The target is HslV, the proteolytic subunit of the ATP-dependent HslUV protease. Its site for this binder combines a helical surface, bearing both nonpolar and acidic side chains, with neighbouring strands and loops.

Target sequence: MTTIITVRKGGKVVMAGDGQVSLGQTVMKGNARKVRRIGKGEVIAGFAGATADAFTLLDRLEKKLEQYPGQLMRAAVELAKDWRTDKYLRNLEAMMLVADKSTTLAITGNGDVLEPEHGAIAIGSGGNYAFAAARAMMDTDKSAEEVARQSLDIAADICVYTNHNLVVETLDAE

The starting design is a helical minibinder of 63 residues: SEVMRKAVFFIRKMRSALKEGNYKEYYYYLGKLVYYYFKYLKDPEDRDLILYMFVEVLEKYFQ

Backbone model:
Amino acid sequence: MTTIITVRKGGKVVMAGDGQVSLGQTVMKGNARKVRRIGKGEVIAGFAGATADAFTLLDRLEKKLEQYPGQLMRAAVELAKDWRTDKYLRNLEAMMLVADKSTTLAITGNGDVLEPEHGAIAIGSGGNYAFAAARAMMDTDKSAEEVARQSLDIAADICVYTNHNLVVETLDAE
Amino acid sequence: SEVMRKAVFFIRKMRSALKEGNYKEYYYYLGKLVYYYFKYLKDPEDRDLILYMFVEVLEKYFQ
Repeated sequence: MTTIITVRKGGKVVMAGDGQVSLGQTVMKGNARKVRRIGKGEVIAGFAGATADAFTLLDRLEKKLEQYPGQLMRAAVELAKDWRTDKYLRNLEAMMLVADKSTTLAITGNGDVLEPEHGAIAIGSGGNYAFAAARAMMDTDKSAEEVARQSLDIAADICVYTNHNLVVETLDAE
Repeated sequence: SEVMRKAVFFIRKMRSALKEGNYKEYYYYLGKLVYYYFKYLKDPEDRDLILYMFVEVLEKYFQ
């Protein structure tokens, strides 16, 4: 159970996630790191859903980024092609958010690659709560980090599977 | 790491096997995972992550 948000605003892209790992109704860990830097630090990624599937997607994406340096969209499209033809990647039970200096993408469990309409996108158990809060704040003078953190704090107040122990990664945006 | 990649592969094979009711394949990859866990996974954080992945499979298919 996880909530991840990414916000692109004011020359920054920020990705933030909560720390809660739950097994059923039991909190197993409160300080998990669900957001990572990949692509030699040029890409930030966060994942929700089945952890093994998310790890596999990150590993495969990182290999594509090695083949297509600085080309996040191209790497994501090539991963999606492999997804549709590779029996091992079928039935993935995860979603992933990825962002670099210019591009933010969601990669869904169906192999779809989506670009956000509003500069913000969220996934996971509290994702809809975080997304709604972020949309309300995007037209304010708040920084990308303020929007991301405050949206997750609102989601944590609503979602029993989201806590307030946030991990935040930031990149300079074009 | 290559060790983490193999451990994650075993977990995903275990989950696929359970989804198909193929318990022979499940126990085969469980055996591989246990061997890798104790012999090659030395980083405590990597061990914790593998344990979380394993518990996620159990929760879904043995609830």

Binder helix 1 lies against target A52, F55 and Y88 and forms salt bridges with target D53 and D59. Binder helix 3 meets target T51, A52 and F55 and extends to L23 and G24. All structures and binding outcomes here are computed by a structure prediction model, and none is measured in the laboratory. Each variant is compared with its parent, the best design up to that point.

## Variant 1: K60N

What happens when lysine 60, on binder helix 3, becomes a shorter, neutral asparagine?

Result: Predicted affinity is about unchanged, and the parent stays. K60 forms a salt bridge with target E93, whereas N60 finds no lasting partner. Binder F9 and R12 also lose contacts with target Y88. These interactions appear to contribute little in the starting design.

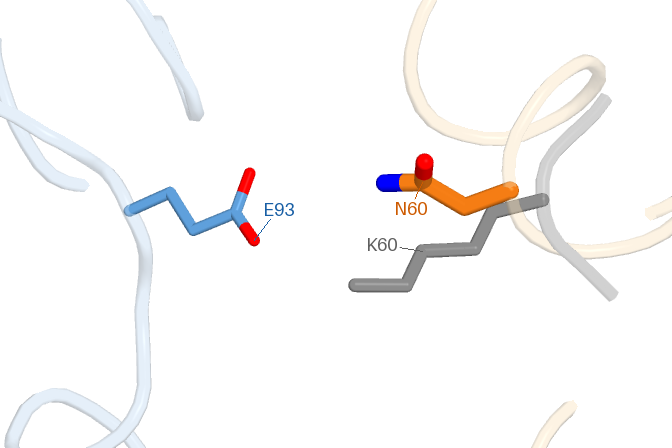
K60N beside target E93, with the old side chain in gray, the new one in orange and the target in blue. In every panel, a dashed line is a polar contact in that particular model; the text follows the consensus of the predictions, so the two can differ.

## Variant 2: K19Y

How does the starting design respond to tyrosine in place of lysine 19, on helix 1?

Result: The variant is predicted to bind about as well as the parent and is not kept. K19 has no stable contact with the target, and Y19 only grazes target L92, while binder F9 comes away from target Y88. The ring probably buries too little surface here to matter.

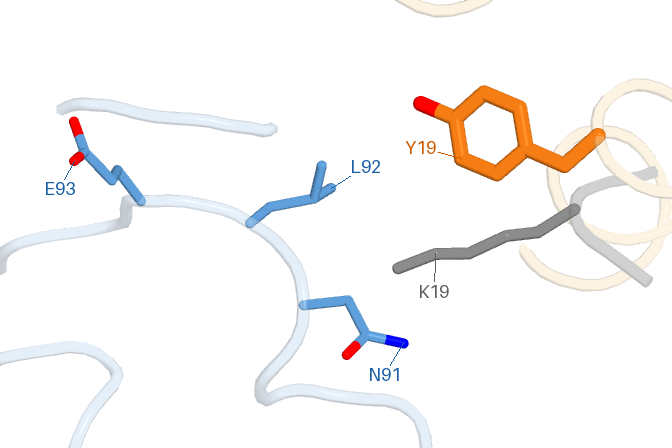
K19Y with target N91, L92 and E93.

## Variant 3: R12H

What follows from exchanging arginine 12, on binder helix 1, for histidine?

Result: Predicted affinity rises, and R12H is carried forward. R12 rests against target A52, forms a salt bridge with D53 and hydrogen-bonds to the Y88 backbone. H12 gives up those polar links, but fits against target A52, D53 and Y88 and hydrogen-bonds to T56. A compact ring that can both fill space and form hydrogen bonds seems to suit this spot better than a long, charged chain.

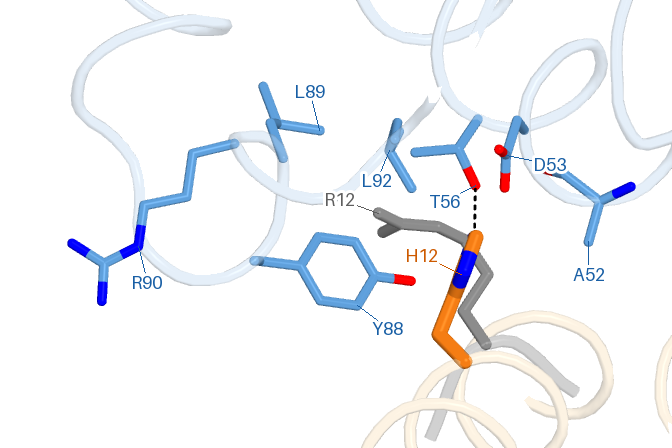
R12H among target A52, D53, T56 and Y88.

## Variant 4: R15Y

With H12 in place, what does tyrosine do at binder position 15, one helical turn along?

Result: R15Y is predicted to bind worse, so arginine stays. The parent's R15 pairs its positive charge with target D53. Tyrosine has no reliably modelled position, so its contacts cannot be read, but loss of the salt bridge is a plausible cost.

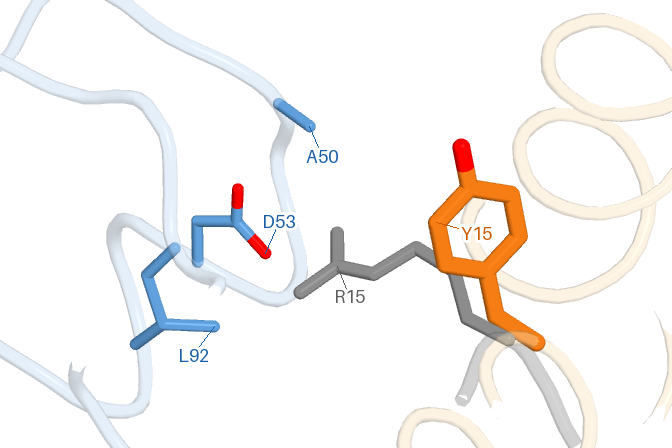
R15Y with target A50, D53 and L92.

## Variant 5: E59S

What is the effect of shortening glutamate 59, on binder helix 3, to serine?

Result: Predicted binding hardly moves, and the parent is retained. E59 lies along target L23 and hydrogen-bonds to the backbone of target G24. Serine only just reaches L23, and binder L49 loses contact with target T51. The glutamate's interactions apparently bring little net benefit, perhaps because a carboxylate must shed water to make them.

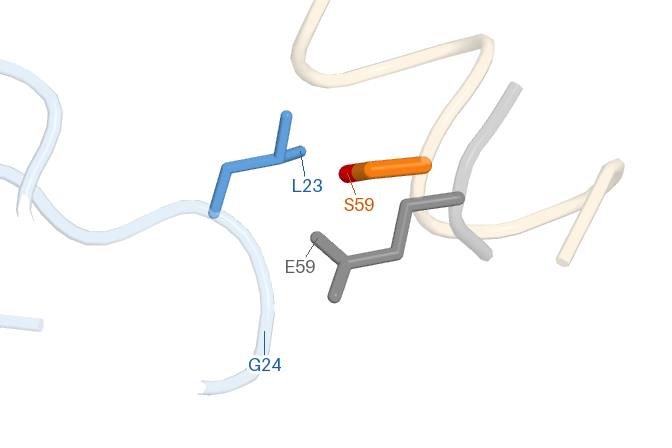
E59S next to target L23 and G24.

## Variant 6: E59Y

What if the same glutamate becomes tyrosine?

Result: This variant is a far better predicted binder, and E59Y joins R12H in the parent. Y59 lies against target L23 and G24, without the glutamate's hydrogen bond. The gain comes even though binder L49 and E56 lose packing against target T51. A broad ring plausibly covers the leucine and the exposed glycine backbone in a way that neither glutamate nor serine can.

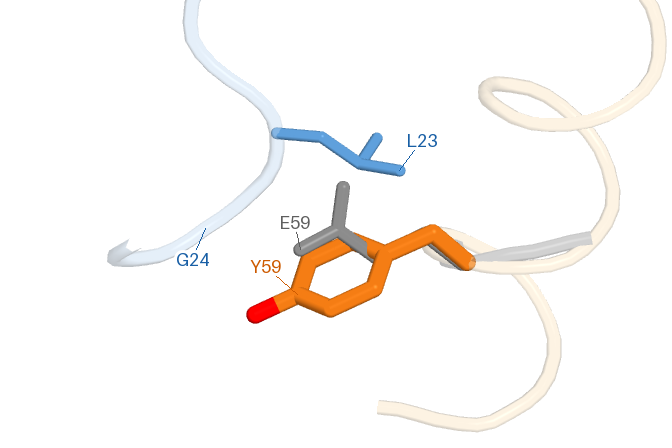
E59Y next to target L23 and G24.

## Variant 7: R15Q

How does glutamine, polar but uncharged, fare in place of binder R15?

Result: Predicted affinity falls sharply, and the mutation is dropped. In this parent, R15 both forms the salt bridge with target D53 and hydrogen-bonds to the backbone of target Y88. Q15 holds no consistent contact. It lacks the charge for the aspartate and is probably too short to reach the loop.

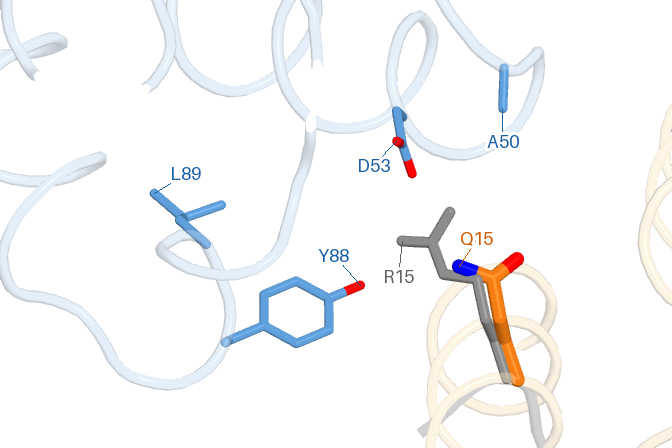
R15Q with target A50, D53, Y88 and L89.

## Variant 8: R15E

What does reversing the charge at binder position 15 do?

Result: R15E is predicted to bind far worse and is discarded. The arginine's links to target D53 and Y88 disappear, and a negative charge now sits near D53, where repulsion is likely. Binder H12 trades its hydrogen bond to target T56 for contacts with D53 and Y88, while binder K13 loses its hold on Y88. The new contacts evidently do not compensate.

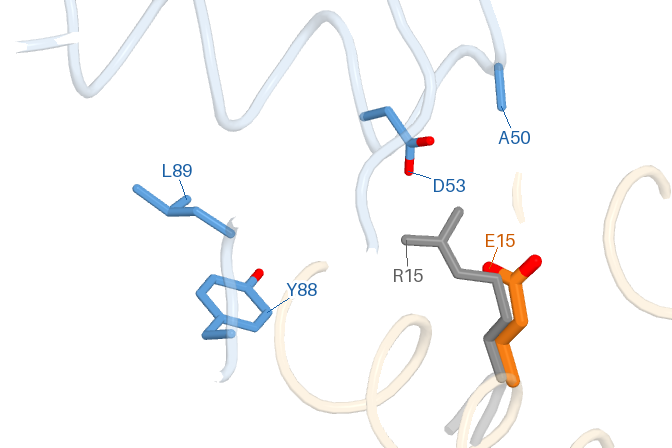
R15E with target A50, D53, Y88 and L89.

## Variant 9: R15F

How does a nonpolar phenylalanine compare with binder R15?

Result: It makes a much poorer predicted binder, and the parent stands. Phenylalanine's side chain can supply neither the salt bridge to target D53 nor the hydrogen bond to the Y88 backbone. Its placement is uncertain, so this explanation rests only on what is removed.

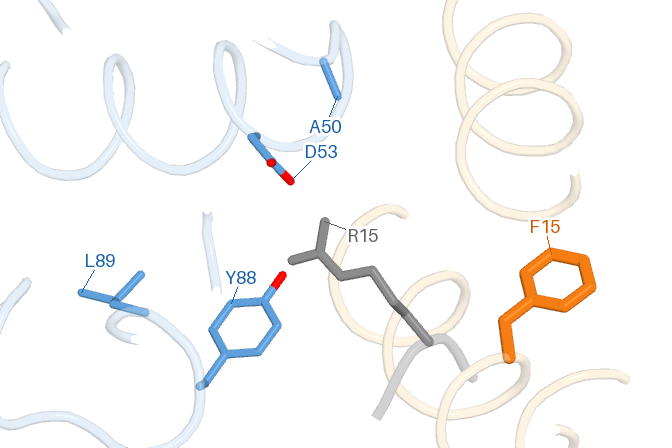
R15F with target A50, D53, Y88 and L89.

## Variant 10: K19Y

What does K19Y do in a parent that carries R12H/E59Y?

Result: The variant is predicted to bind better, and K19Y is carried forward. Where K19 has no regular partner, Y19 lightly brushes target R90. Binder R15 now also leans against R90, and binder H12 gains a hydrogen bond to the backbone of target Y88. The benefit may be indirect, with helix 1 settling against this loop. The same mutation is neutral in variant 2, so its effect appears to depend on the surrounding design.

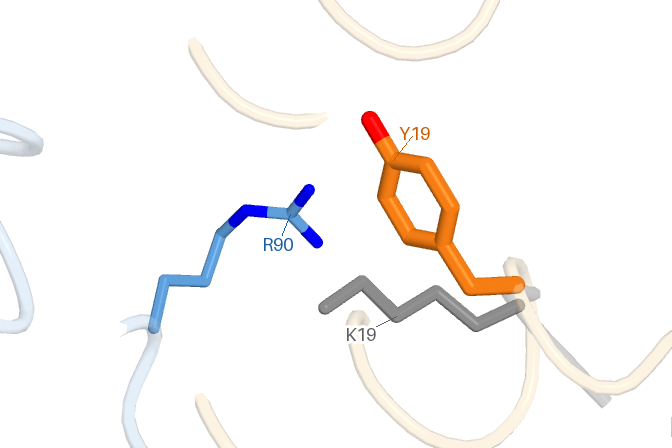
K19Y beside target R90.

## Variant 11: Y59K

What happens when binder Y59 is replaced by lysine?

Result: Predicted affinity falls steeply, so tyrosine remains. The ring's contact with target L23 and G24 is removed, and the model cannot place the lysine with any certainty. A flexible, charged chain is presumably a poor cover for this patch, consistent with the comparison of glutamate, serine and tyrosine.

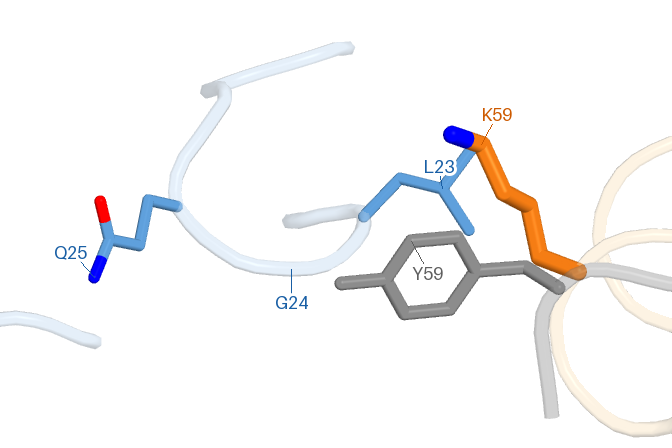
Y59K with target L23, G24 and Q25.

## Variant 12: V55W

What comes of enlarging valine 55, on binder helix 3, to tryptophan?

Result: Predicted affinity stays about level, and valine is kept. Both side chains make only glancing contact with target L23. The extra bulk adds no substantial contact, which suggests that this position lies at the rim of the interface.

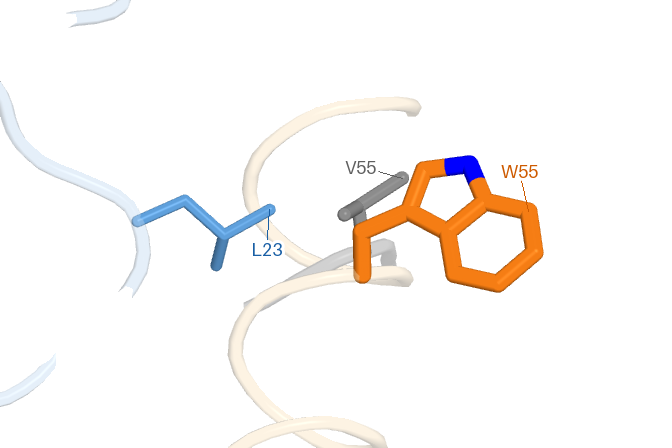
V55W beside target L23.

## Variant 13: R15K

How does lysine, which is also positively charged, perform in place of binder R15?

Result: R15K is a far poorer predicted binder and is not adopted. K15 keeps the salt bridge with target D53, but loses the arginine's hydrogen bond to the Y88 backbone and its contact with R90. Binder H12 also loses its bond to that backbone. Charge alone thus seems insufficient: arginine's flat guanidinium group, which donates hydrogen bonds in several directions, can engage the aspartate and the loop together.

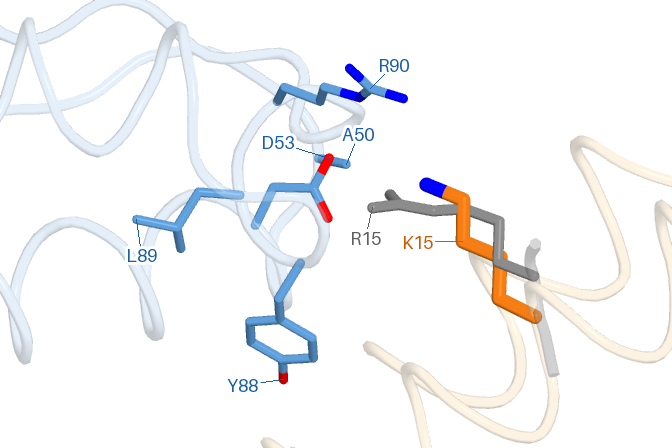
R15K among target D53, Y88 and R90.

## Variant 14: R15Y

What does R15Y do in the R12H/K19Y/E59Y parent?

Result: It is predicted to bind much worse, and the parent is unchanged. Y15 makes no persistent contact to replace those of arginine with target D53, Y88 and R90. Binder H12 swaps its backbone hydrogen bond for packing against Y88, and binder E56 gains contact with target A50 and T51, but these shifts apparently cannot offset the loss.

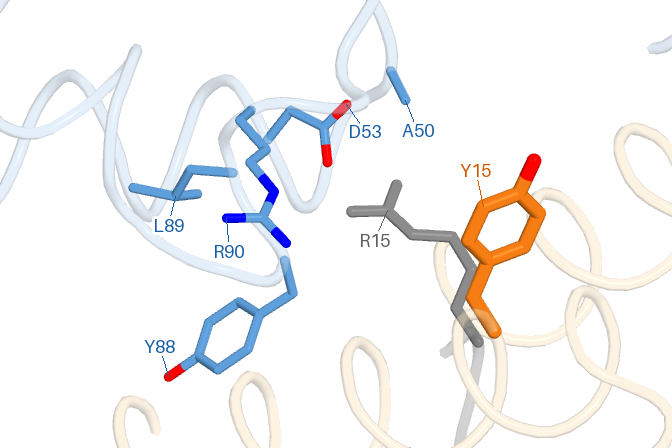
R15Y among target D53, Y88 and R90.

## Variant 15: R15Q

How does glutamine fare at binder position 15 now that Y19 is present?

Result: Again there is a large fall in predicted affinity, and R15 stays. Q15 scarcely reaches target D53 and lacks the arginine's contacts with Y88 and R90. Binder H12 rests against target Y88 but no longer bonds to its backbone, and binder K13 loses its packing there. Y19 does not seem to make the arginine any more dispensable.

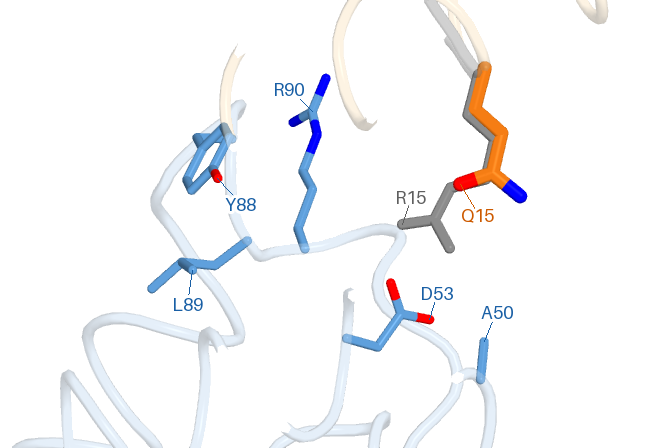
R15Q among target D53, Y88 and R90.

## Variant 16: V55H

What is the effect of a polar ring, histidine, in place of binder V55?

Result: The variant is predicted to bind much like the parent, which is retained. H55 skims target L23, just as valine does. With valine, tryptophan and histidine behaving alike, this position appears tolerant of both size and polarity.

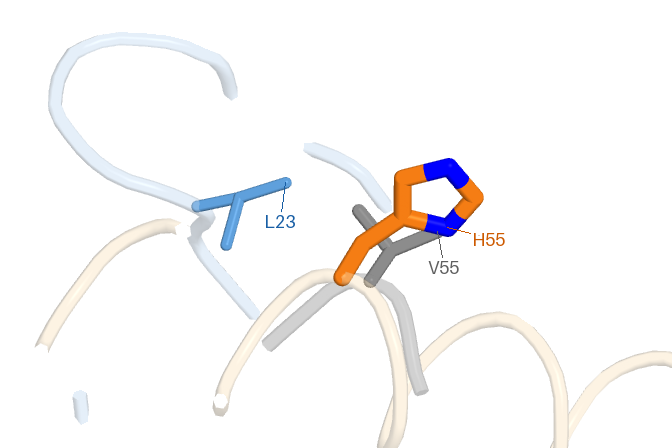
V55H beside target L23.

## Variant 17: R5I

What happens when arginine 5, on binder helix 1, becomes isoleucine?

Result: There is no clear change in predicted affinity, and the mutation is left out. I5 still lies against target D59 but gives up the salbridge with it, while also removing a positive charge from near target K63. The two effects may cancel. Binder H12 loses its hydrogen bond to the backbone of target Y88 as well, suggesting that this bond alone does not explain variants 10 and 13.

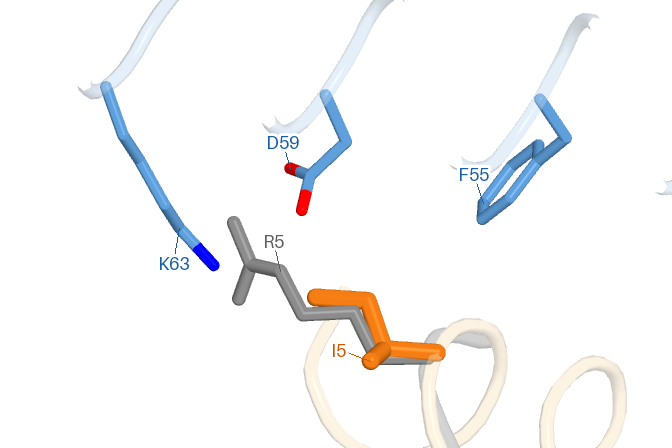
R5I with target F55, D59 and K63.

## The final design and what the target favors

The best design carries R12H/K19Y/E59Y. It is predicted to bind far better than the starting design, and its interface is modelled with confidence.

Final sequence: SEVMRKAVFFIHKMRSALYEGNYKEYYYYLGKLVYYYFKYLKDPEDRDLILYMFVEVLYKYFQ

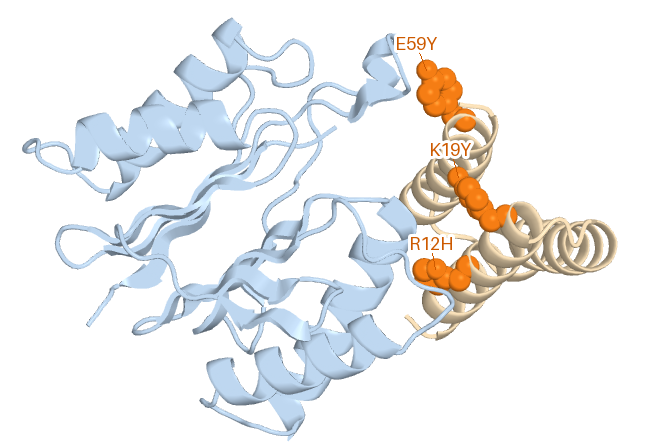
The whole final complex, with the target in pale blue, the binder in pale orange and the side chains that differ from the start as orange spheres.

On binder helix 1, the predictions favor arginine at position 15, where it links target D53 to the loop at Y88 and R90. At position 12 they prefer histidine to arginine, nestled against target A52, D53 and T56. Tyrosine at 19 helps once R12H/E59Y is present, though it makes little direct contact. On helix 3, they strongly favor tyrosine at 59, with its ring over target L23 and G24.

Other modelled contacts are untested by mutation. Nonpolar binder M4, V8 and M53 cover the patch around target A52 and F55, and binder K13 and S16 meet target Y88. Binder Y52 lies against target V21, M28 and T51, and binder E56 hydrogen-bonds to T51.

The predictions argue against replacing binder R15 with an aromatic, amide or acidic side chain, or even with lysine, and against lysine at 59. Binder positions 5, 55 and 60 tolerate the substitutions tried, but none of those brings a predicted gain.